Target, a flavoprotein from Tsukamurella: MSRPTLYLIGCASPPVLQMHEWVDRAQEAGWAACVILSEAAATWLTSDQLRHLEESTGHPVRSGPRSPFEPDPLPPAHAAVGVPVTFATLNKIATGVTDTIPVGKVCELAGSGLPVALVPRFHEANMTHPQLPLSMTALSTMGIRVAPTGDADDETFDREFDKALAWLRESL

Starting binder, a 116-residue nanobody (VHH): EVQLQASGGGLVQAGGSLRLSCAASRSLLSFLTMGWYRQAPGKQRELVASINKGGGTTYPDSVKGRFAISRDNAENTVYLQMNSLKPEDTAVYYCNTLDRDLKLFWGQGTQVTVSS

Folding the sequences together gives this model.
Amino acid sequence: MSRPTLYLIGCASPPVLQMHEWVDRAQEAGWAACVILSEAAATWLTSDQLRHLEESTGHPVRSGPRSPFEPDPLPPAHAAVGVPVTFATLNKIATGVTDTIPVGKVCELAGSGLPVALVPRFHEANMTHPQLPLSMTALSTMGIRVAPTGDADDETFDREFDKALAWLRESL
Amino acid sequence: EVQLQASGGGLVQAGGSLRLSCAASRSLLSFLTMGWYRQAPGKQRELVASINKGGGTTYPDSVKGRFAISRDNAENTVYLQMNSLKPEDTAVYYCNTLDRDLKLFWGQGTQVTVSS
């Protein structure tokens, strides 16, 4: 029995620095992990950290635009988790502005009916932004689970990631 | 679970006024933001007014100076005072609340129709 493939999609917010931990937890939970990073997030990791992720997953880390003539180097996903997603990425997903790889992959997978969860981390000042209720409504309509992490502390973020993994497994 | 009861819509002539009410089933102090949004036929839902826990308010230019959001914490009710109404204000108006856990609640819409 092959393990289902999980895309871990990381954006430029501090929890992305712990992507190795998110990968380890996903693989302990029975997923074949693949890592996708926003271009900004990829600049925050060292070459050694990126190499470690590739060694741990057995797949390249995707972070830049792909030539339309090159095949996707990653196997097809069965599910995806955004860990973390920024306020910008969350709103772009909600409005269909697919101008980055993270947003594009989330929209494609959700549009294909595959389970997608997001674990956001953004500034507390964004918790009161009037776009947020509109975005949360759109994401719910798309069937995307959004963890209640926004400006939460690290302990809450960790716990909510584990809940998101469980939800994704149950949704297969 | 939060329930929001919006009321106060109706038909009004241009230049008139209406006050919308949104009664919450839970203390308003438990929310980070409360707001009024509107949706006209064929358009996306848009912000009309927002008030945060600290009392800060936000309005788009299209209503600034004409609309005022307020709240009565004792009655758990959020209000939208709409003055100098224009036909382009015709829409279904929705109230919402959002808490720190990103739990979002929408009220049922109330129709506002502004005749010329």

The site comprised helical target residues, including Met127, Thr128, Leu132, Pro133, Leu134, Met136 and Thr137, and loop residues such as His129, Pro130, Pro148 and Asp151. The nanobody met it with all three CDRs and part of its framework. Numbering is sequential along each chain, not by an antibody scheme.

All structures and binding effects here were predicted by computation, and none is an experimental result. Each step edited the baseline, the best design up to that point.

## Step 1: Thr33Asn

Binder Thr33, in CDR1, rested against target Thr128. With asparagine there, predicted affinity was far lower. Asn33 touched target Pro133 instead, and framework contacts rearranged, with binder Tyr37 losing its hydrogen bond to the Pro130 backbone. The short amide probably found no polar partner to pay for its burial.

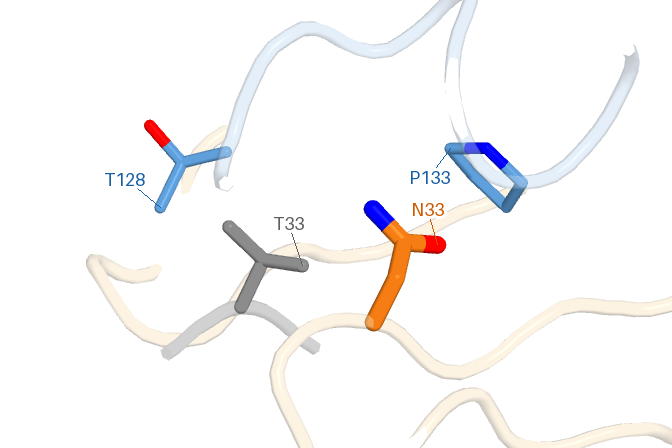
Thr33Asn beside target Thr128 and Pro133, with the old side chain gray, the new one orange and target residues blue. Throughout, dashed lines are the polar contacts of just the one model drawn; the text goes by what most predictions agree on, which may be fewer bonds.

## Step 2: Asp101Ser

In CDR3, binder Asp101 only grazed target Pro148. The edit was predicted to be neutral, and the baseline stayed. Serine made equally little contact, while binder Arg100 gained a salt bridge to target Glu124. The charge at 101 seemed to matter little.

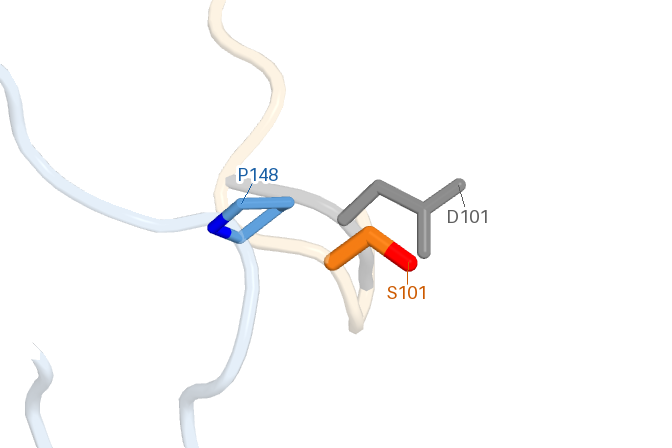
Asp101Ser near target Pro148.

## Step 3: Thr58Leu/Leu98Ile

Binder Thr58, in CDR2, brushed target Pro130, and Leu98, in CDR3, lay against target Leu132. The pair ranked far lower. Leu58 made fuller contact with Pro130 and Ile98 still reached Leu132, so the contacts did not explain the loss, and neither edit could be blamed alone.

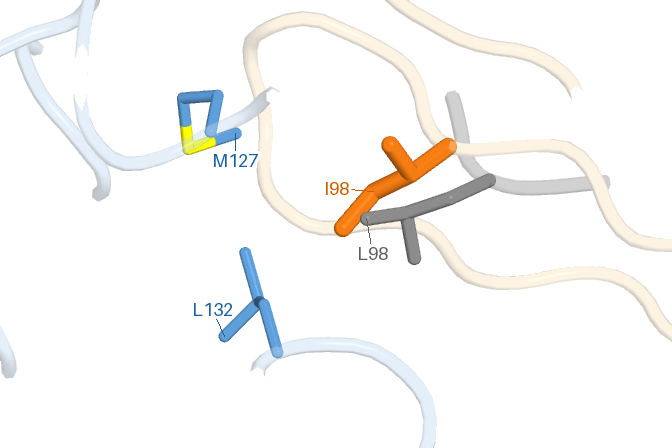
Leu98Ile with target Met127 and Leu132.

## Step 4: Leu104Tyr

Binder Leu104, late in CDR3, sat against target Pro133. Tyrosine was predicted to be strongly deleterious. No reliable binding arrangement emerged, so its contacts could not be read, but the ring may have been too large for the space beside the helix.

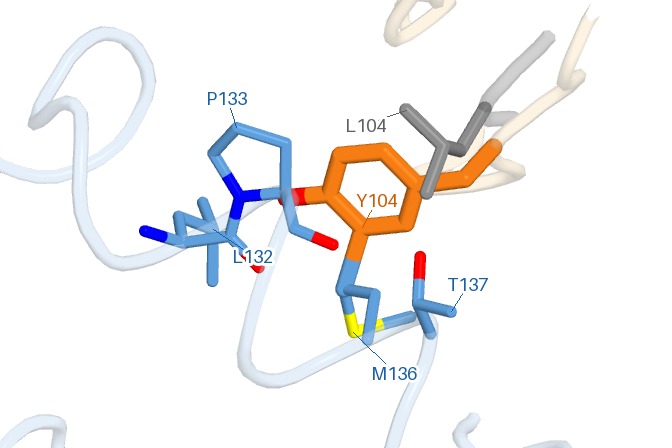
Leu104Tyr with target Leu132, Pro133, Met136 and Thr137.

## Step 5: Arg100Asn/Asp101Gly

Binder Arg100 formed a salt bridge with target Asp151, and Asp101 lay at the edge of Pro148. This variant scored far below the baseline and could not be placed on the target with confidence. Losing the charge pair or loosening CDR3 with glycine could each have contributed.

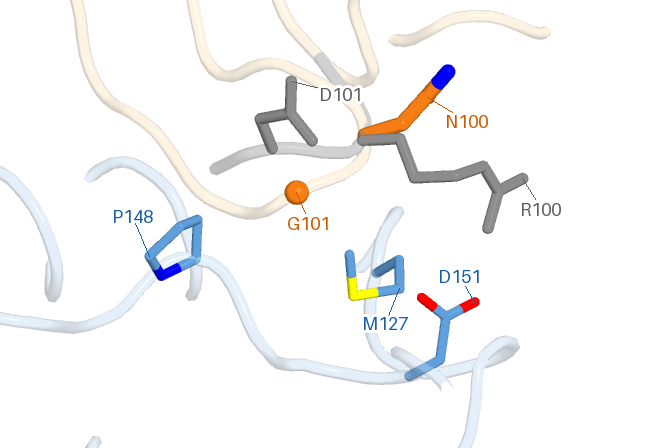
Arg100Asn/Asp101Gly with target Met127, Pro148 and Asp151.

## Step 6: Thr33Gln/Asp101Asn

Binder Thr33 leaned on target Thr128, while Asp101 scarcely reached Pro148. Together the edits were predicted to be beneficial, and both entered the baseline. Gln33 kept the Thr128 contact, added Pro133 and hydrogen-bonded to the backbone of target Met127 and His129. Asn101 remained marginal.

Glutamine is one methylene longer than asparagine, which plausibly let its amide reach backbone groups that Asn33 had missed. This step alone could not separate the two edits.

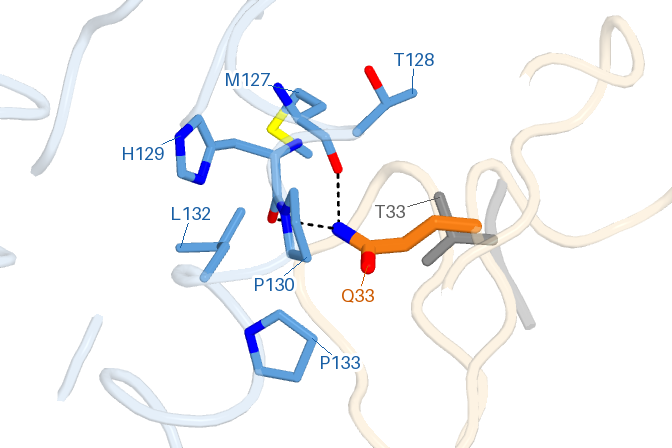
Thr33Gln with target Met127, Thr128, His129, Pro130, Leu132 and Pro133.

## Step 7: Leu98Val

Binder Leu98 made a hydrophobic contact with target Leu132. Valine was inferior by the score. It only skimmed Met127, Leu132 and Pro133, and despite new contacts from binder Leu32 and Leu102, Gln33 left Pro133 and the Arg100–Asp151 salt bridge disappeared. The shorter side chain probably left a gap that shifted its neighbors.

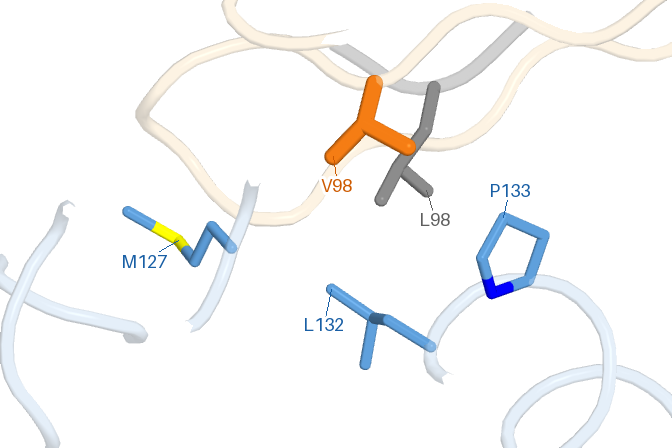
Leu98Val with target Met127, Leu132 and Pro133.

## Step 8: Leu32Val

In CDR1, binder Leu32 lay against target Met127. Predicted affinity was higher with valine, which was carried forward. Val32 touched the same methionine, so the contacts offered no clear explanation. A compact, less flexible side chain may have fitted there at lower cost.

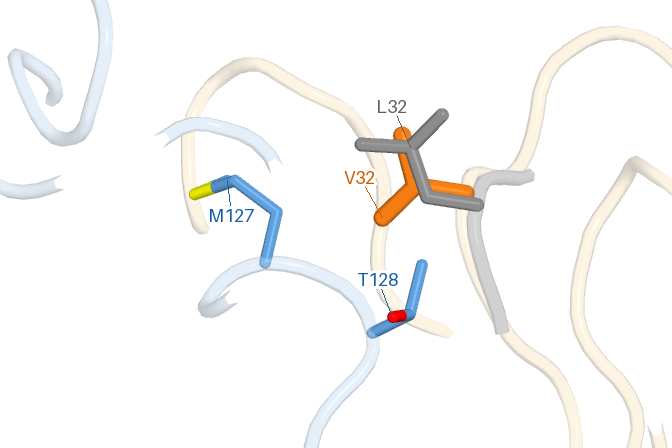
Leu32Val with target Met127 and Thr128.

## Step 9: Gln33Thr

Binder Gln33 bonded to the backbone of target Met127 and His129 and touched Thr128 and Pro133. Restoring threonine ranked lower. Only the Thr128 contact survived. Because Asn101 stayed in place, this reversion isolated a benefit of glutamine, most likely from its reach and hydrogen bonds.

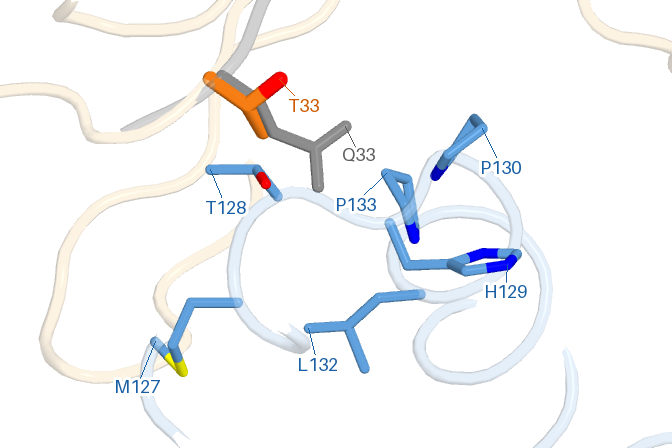
Gln33Thr with target Met127, Thr128, His129, Pro130, Leu132 and Pro133.

## Step 10: Asn52Val

Binder Asn52, in CDR2, adjoined target Thr128. Valine scored about level with the baseline and was not adopted. It kept the same contact, suggesting that modest bulk served here whether polar or not.

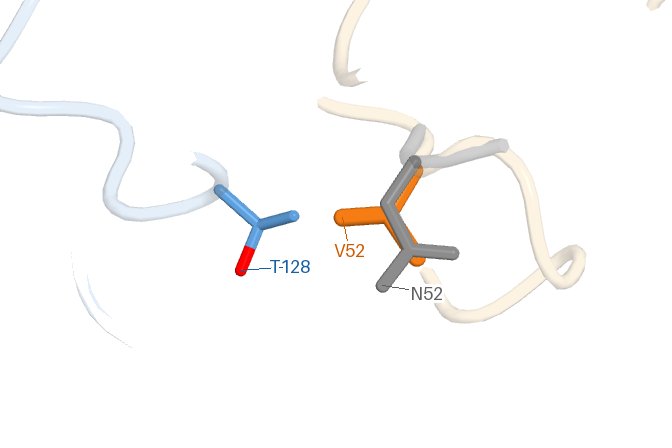
Asn52Val beside target Thr128.

## Step 11: Leu104Tyr

Tyrosine again replaced binder Leu104, which contacted target Pro133, now in the baseline carrying Val32, Gln33 and Asn101. The design ranked far lower. Tyr104 lay on target Met136 instead, binder Tyr37 lost both Pro133 and its hydrogen bond to Pro130, and Gln33 lost Thr128. New framework contacts, including binder Gln44 with target Thr141, suggested that the ring had pushed the nanobody into a different position.

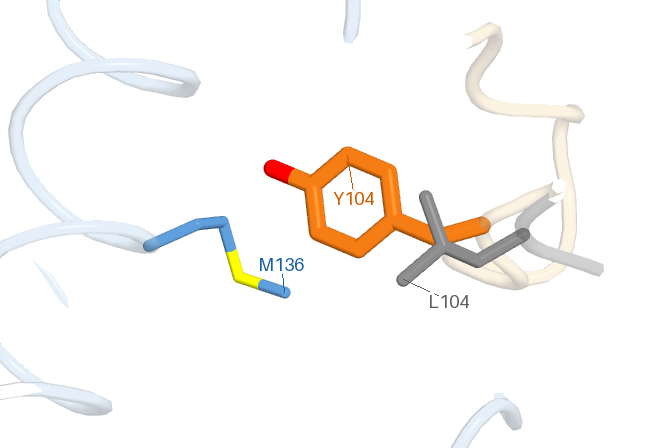
Leu104Tyr near target Met136, with the old binder laid onto the new pose.

## Step 12: Leu104Phe

Phenylalanine, which lacks tyrosine's hydroxyl, took the place of binder Leu104 next to target Pro133. Its predicted affinity was much lower than the baseline's. Phe104 also left Pro133, settling on Met136 and Thr137. That pointed to the ring's bulk, more than the hydroxyl, as the difficulty.

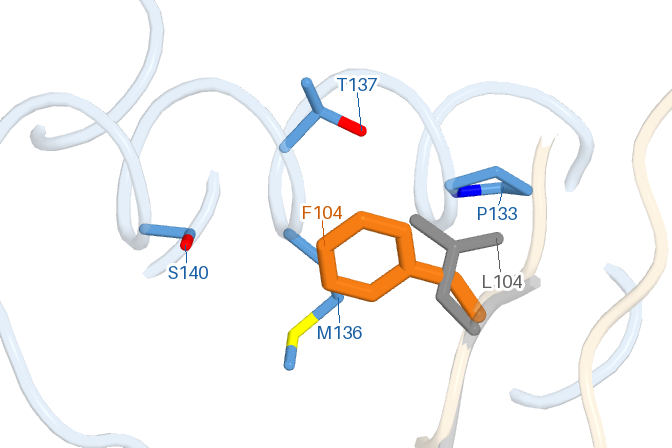
Leu104Phe with target Pro133, Met136, Thr137 and Ser140.

## Step 13: Gln33Leu

Binder Gln33 combined contacts to target Thr128 and Pro133 with hydrogen bonds to the Met127 and His129 backbone. Leucine was predicted to be strongly deleterious. It kept Thr128 and Pro133 but could not hydrogen-bond, and binder Val32 lost Met127. Filling the space was apparently not enough, perhaps because leucine covered polar backbone groups without satisfying them.

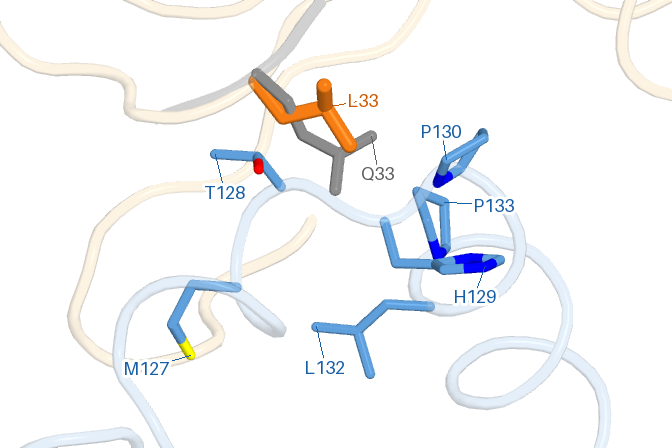
Gln33Leu with target Met127, Thr128, His129, Pro130, Leu132 and Pro133.

## Step 14: Leu98Ala

Binder Leu98, nestled against target Leu132, was shortened to alanine. The result scored far below the baseline. Ala98 held no persistent contact with the target, and Gln33 lost its backbone hydrogen bonds and its contact with Pro133. Leu98 therefore seemed to support the CDR1 interactions as well as making its own.

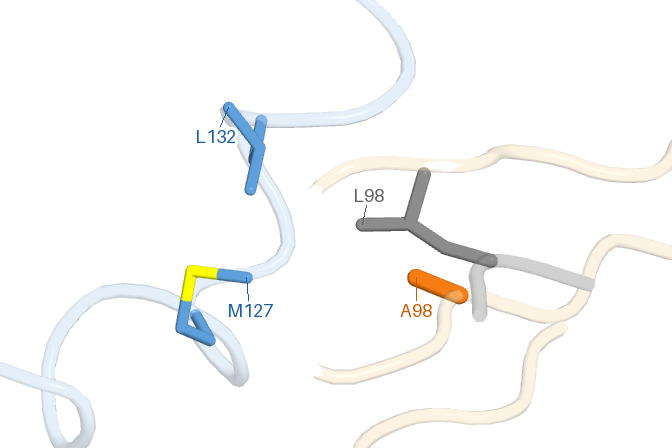
Leu98Ala with target Met127 and Leu132.

## Step 15: Leu104Val

Valine replaced binder Leu104 at its contact with target Pro133. This design was superior by the score and became the baseline. Val104 stayed on Pro133. Although binder Tyr37 lost that proline, Leu98 gained it, Asn101 closed on Pro148 and Leu102 reached Met136. The smaller side chain probably let CDR3 settle closer, consistent with the penalty for aromatic rings here.

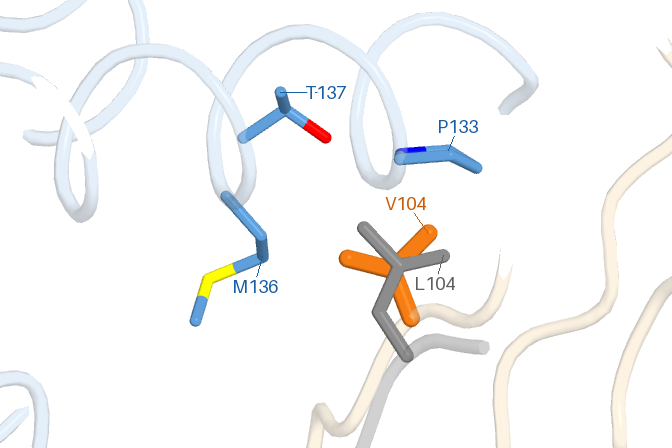
Leu104Val with target Pro133, Met136 and Thr137.

## Step 16: Leu98Gly

Binder Leu98 now touched both target Leu132 and Pro133. With glycine, predicted affinity was far lower. Position 98 made no lasting contact, Val32 lost target Met127, and Gln33 again lost its backbone hydrogen bonds. As with alanine, removing this hydrophobic support appeared to unsettle CDR1, and added flexibility may have contributed.

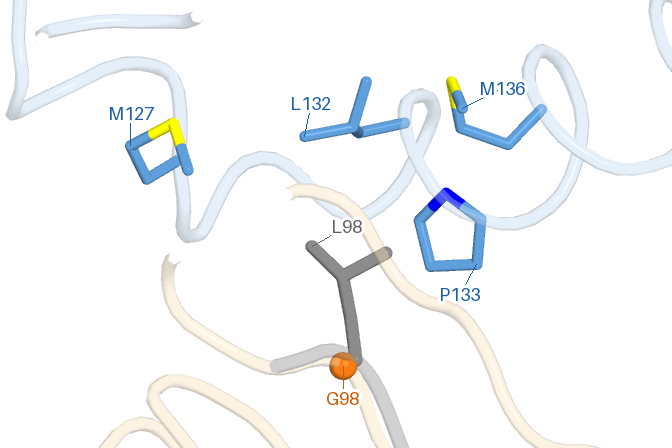
Leu98Gly with target Met127, Leu132, Pro133 and Met136.

## Step 17: Leu102Trp

Binder Leu102, in CDR3, sat among target Met127, Leu132 and Met136. Tryptophan ranked far lower. It kept those partners and spread onto Pro120, Phe122, Val146, Pro148 and Gly150. However, binder Val32 lost Met127, Arg45 lost Leu134 and Asn96 lost Pro133. The large indole may have won its own contacts by levering other parts of the nanobody away.

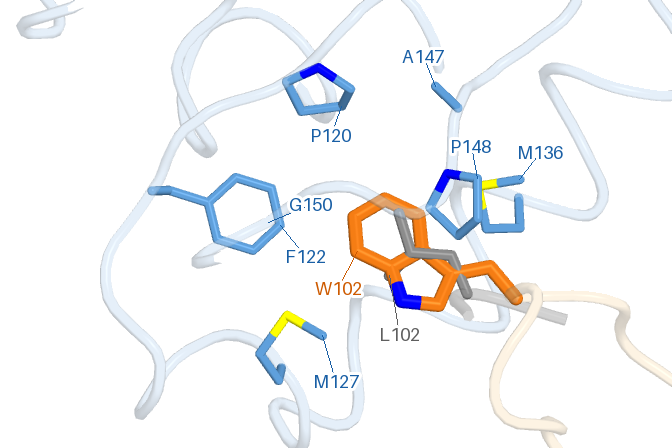
Leu102Trp with target Pro120, Phe122, Met127, Met136, Ala147, Pro148 and Gly150.

## The resulting design

The best design came from step 15 and carried Leu32Val/Thr33Gln/Asp101Asn/Leu104Val. It ranked far above the starting nanobody, and its interface was predicted with confidence.

Final sequence: EVQLQASGGGLVQAGGSLRLSCAASRSLLSFVQMGWYRQAPGKQRELVASINKGGGTTYPDSVKGRFAISRDNAENTVYLQMNSLKPEDTAVYYCNTLDRNLKVFWGQGTQVTVSS

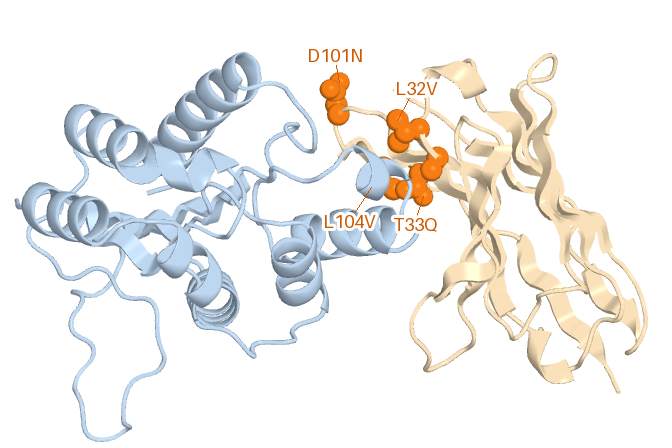
The final complex, with the target pale blue, the binder pale orange and side chains that differ from the start as orange spheres.

## What this target wants

The predictions favored a close aliphatic fit around target Met127, Leu132, Pro133 and Met136. Binder position 98 needed leucine's reach, 104 did best with the smaller valine, and 102 preferred leucine to tryptophan. Valine also suited position 32. At 33 they favored glutamine, long and polar enough to bond to the target's backbone at Met127 and His129.

Around this core, binder Tyr37 hydrogen-bonded to the Pro130 backbone, Trp106 to Thr137, and Arg45 and Leu47 covered Leu134 and Pro130. These were never edited, so their importance was untested. Arg100 paired with target Asp151 and looked worth keeping, though it was never changed alone. Positions 52 and 101 tolerated some substitution.

The predictions argued against aromatic rings at 104, tryptophan at 102, shorter side chains at 98, and asparagine or leucine at 33. Extra contacts at one position were a poor guide when they came at the expense of the rest of the interface.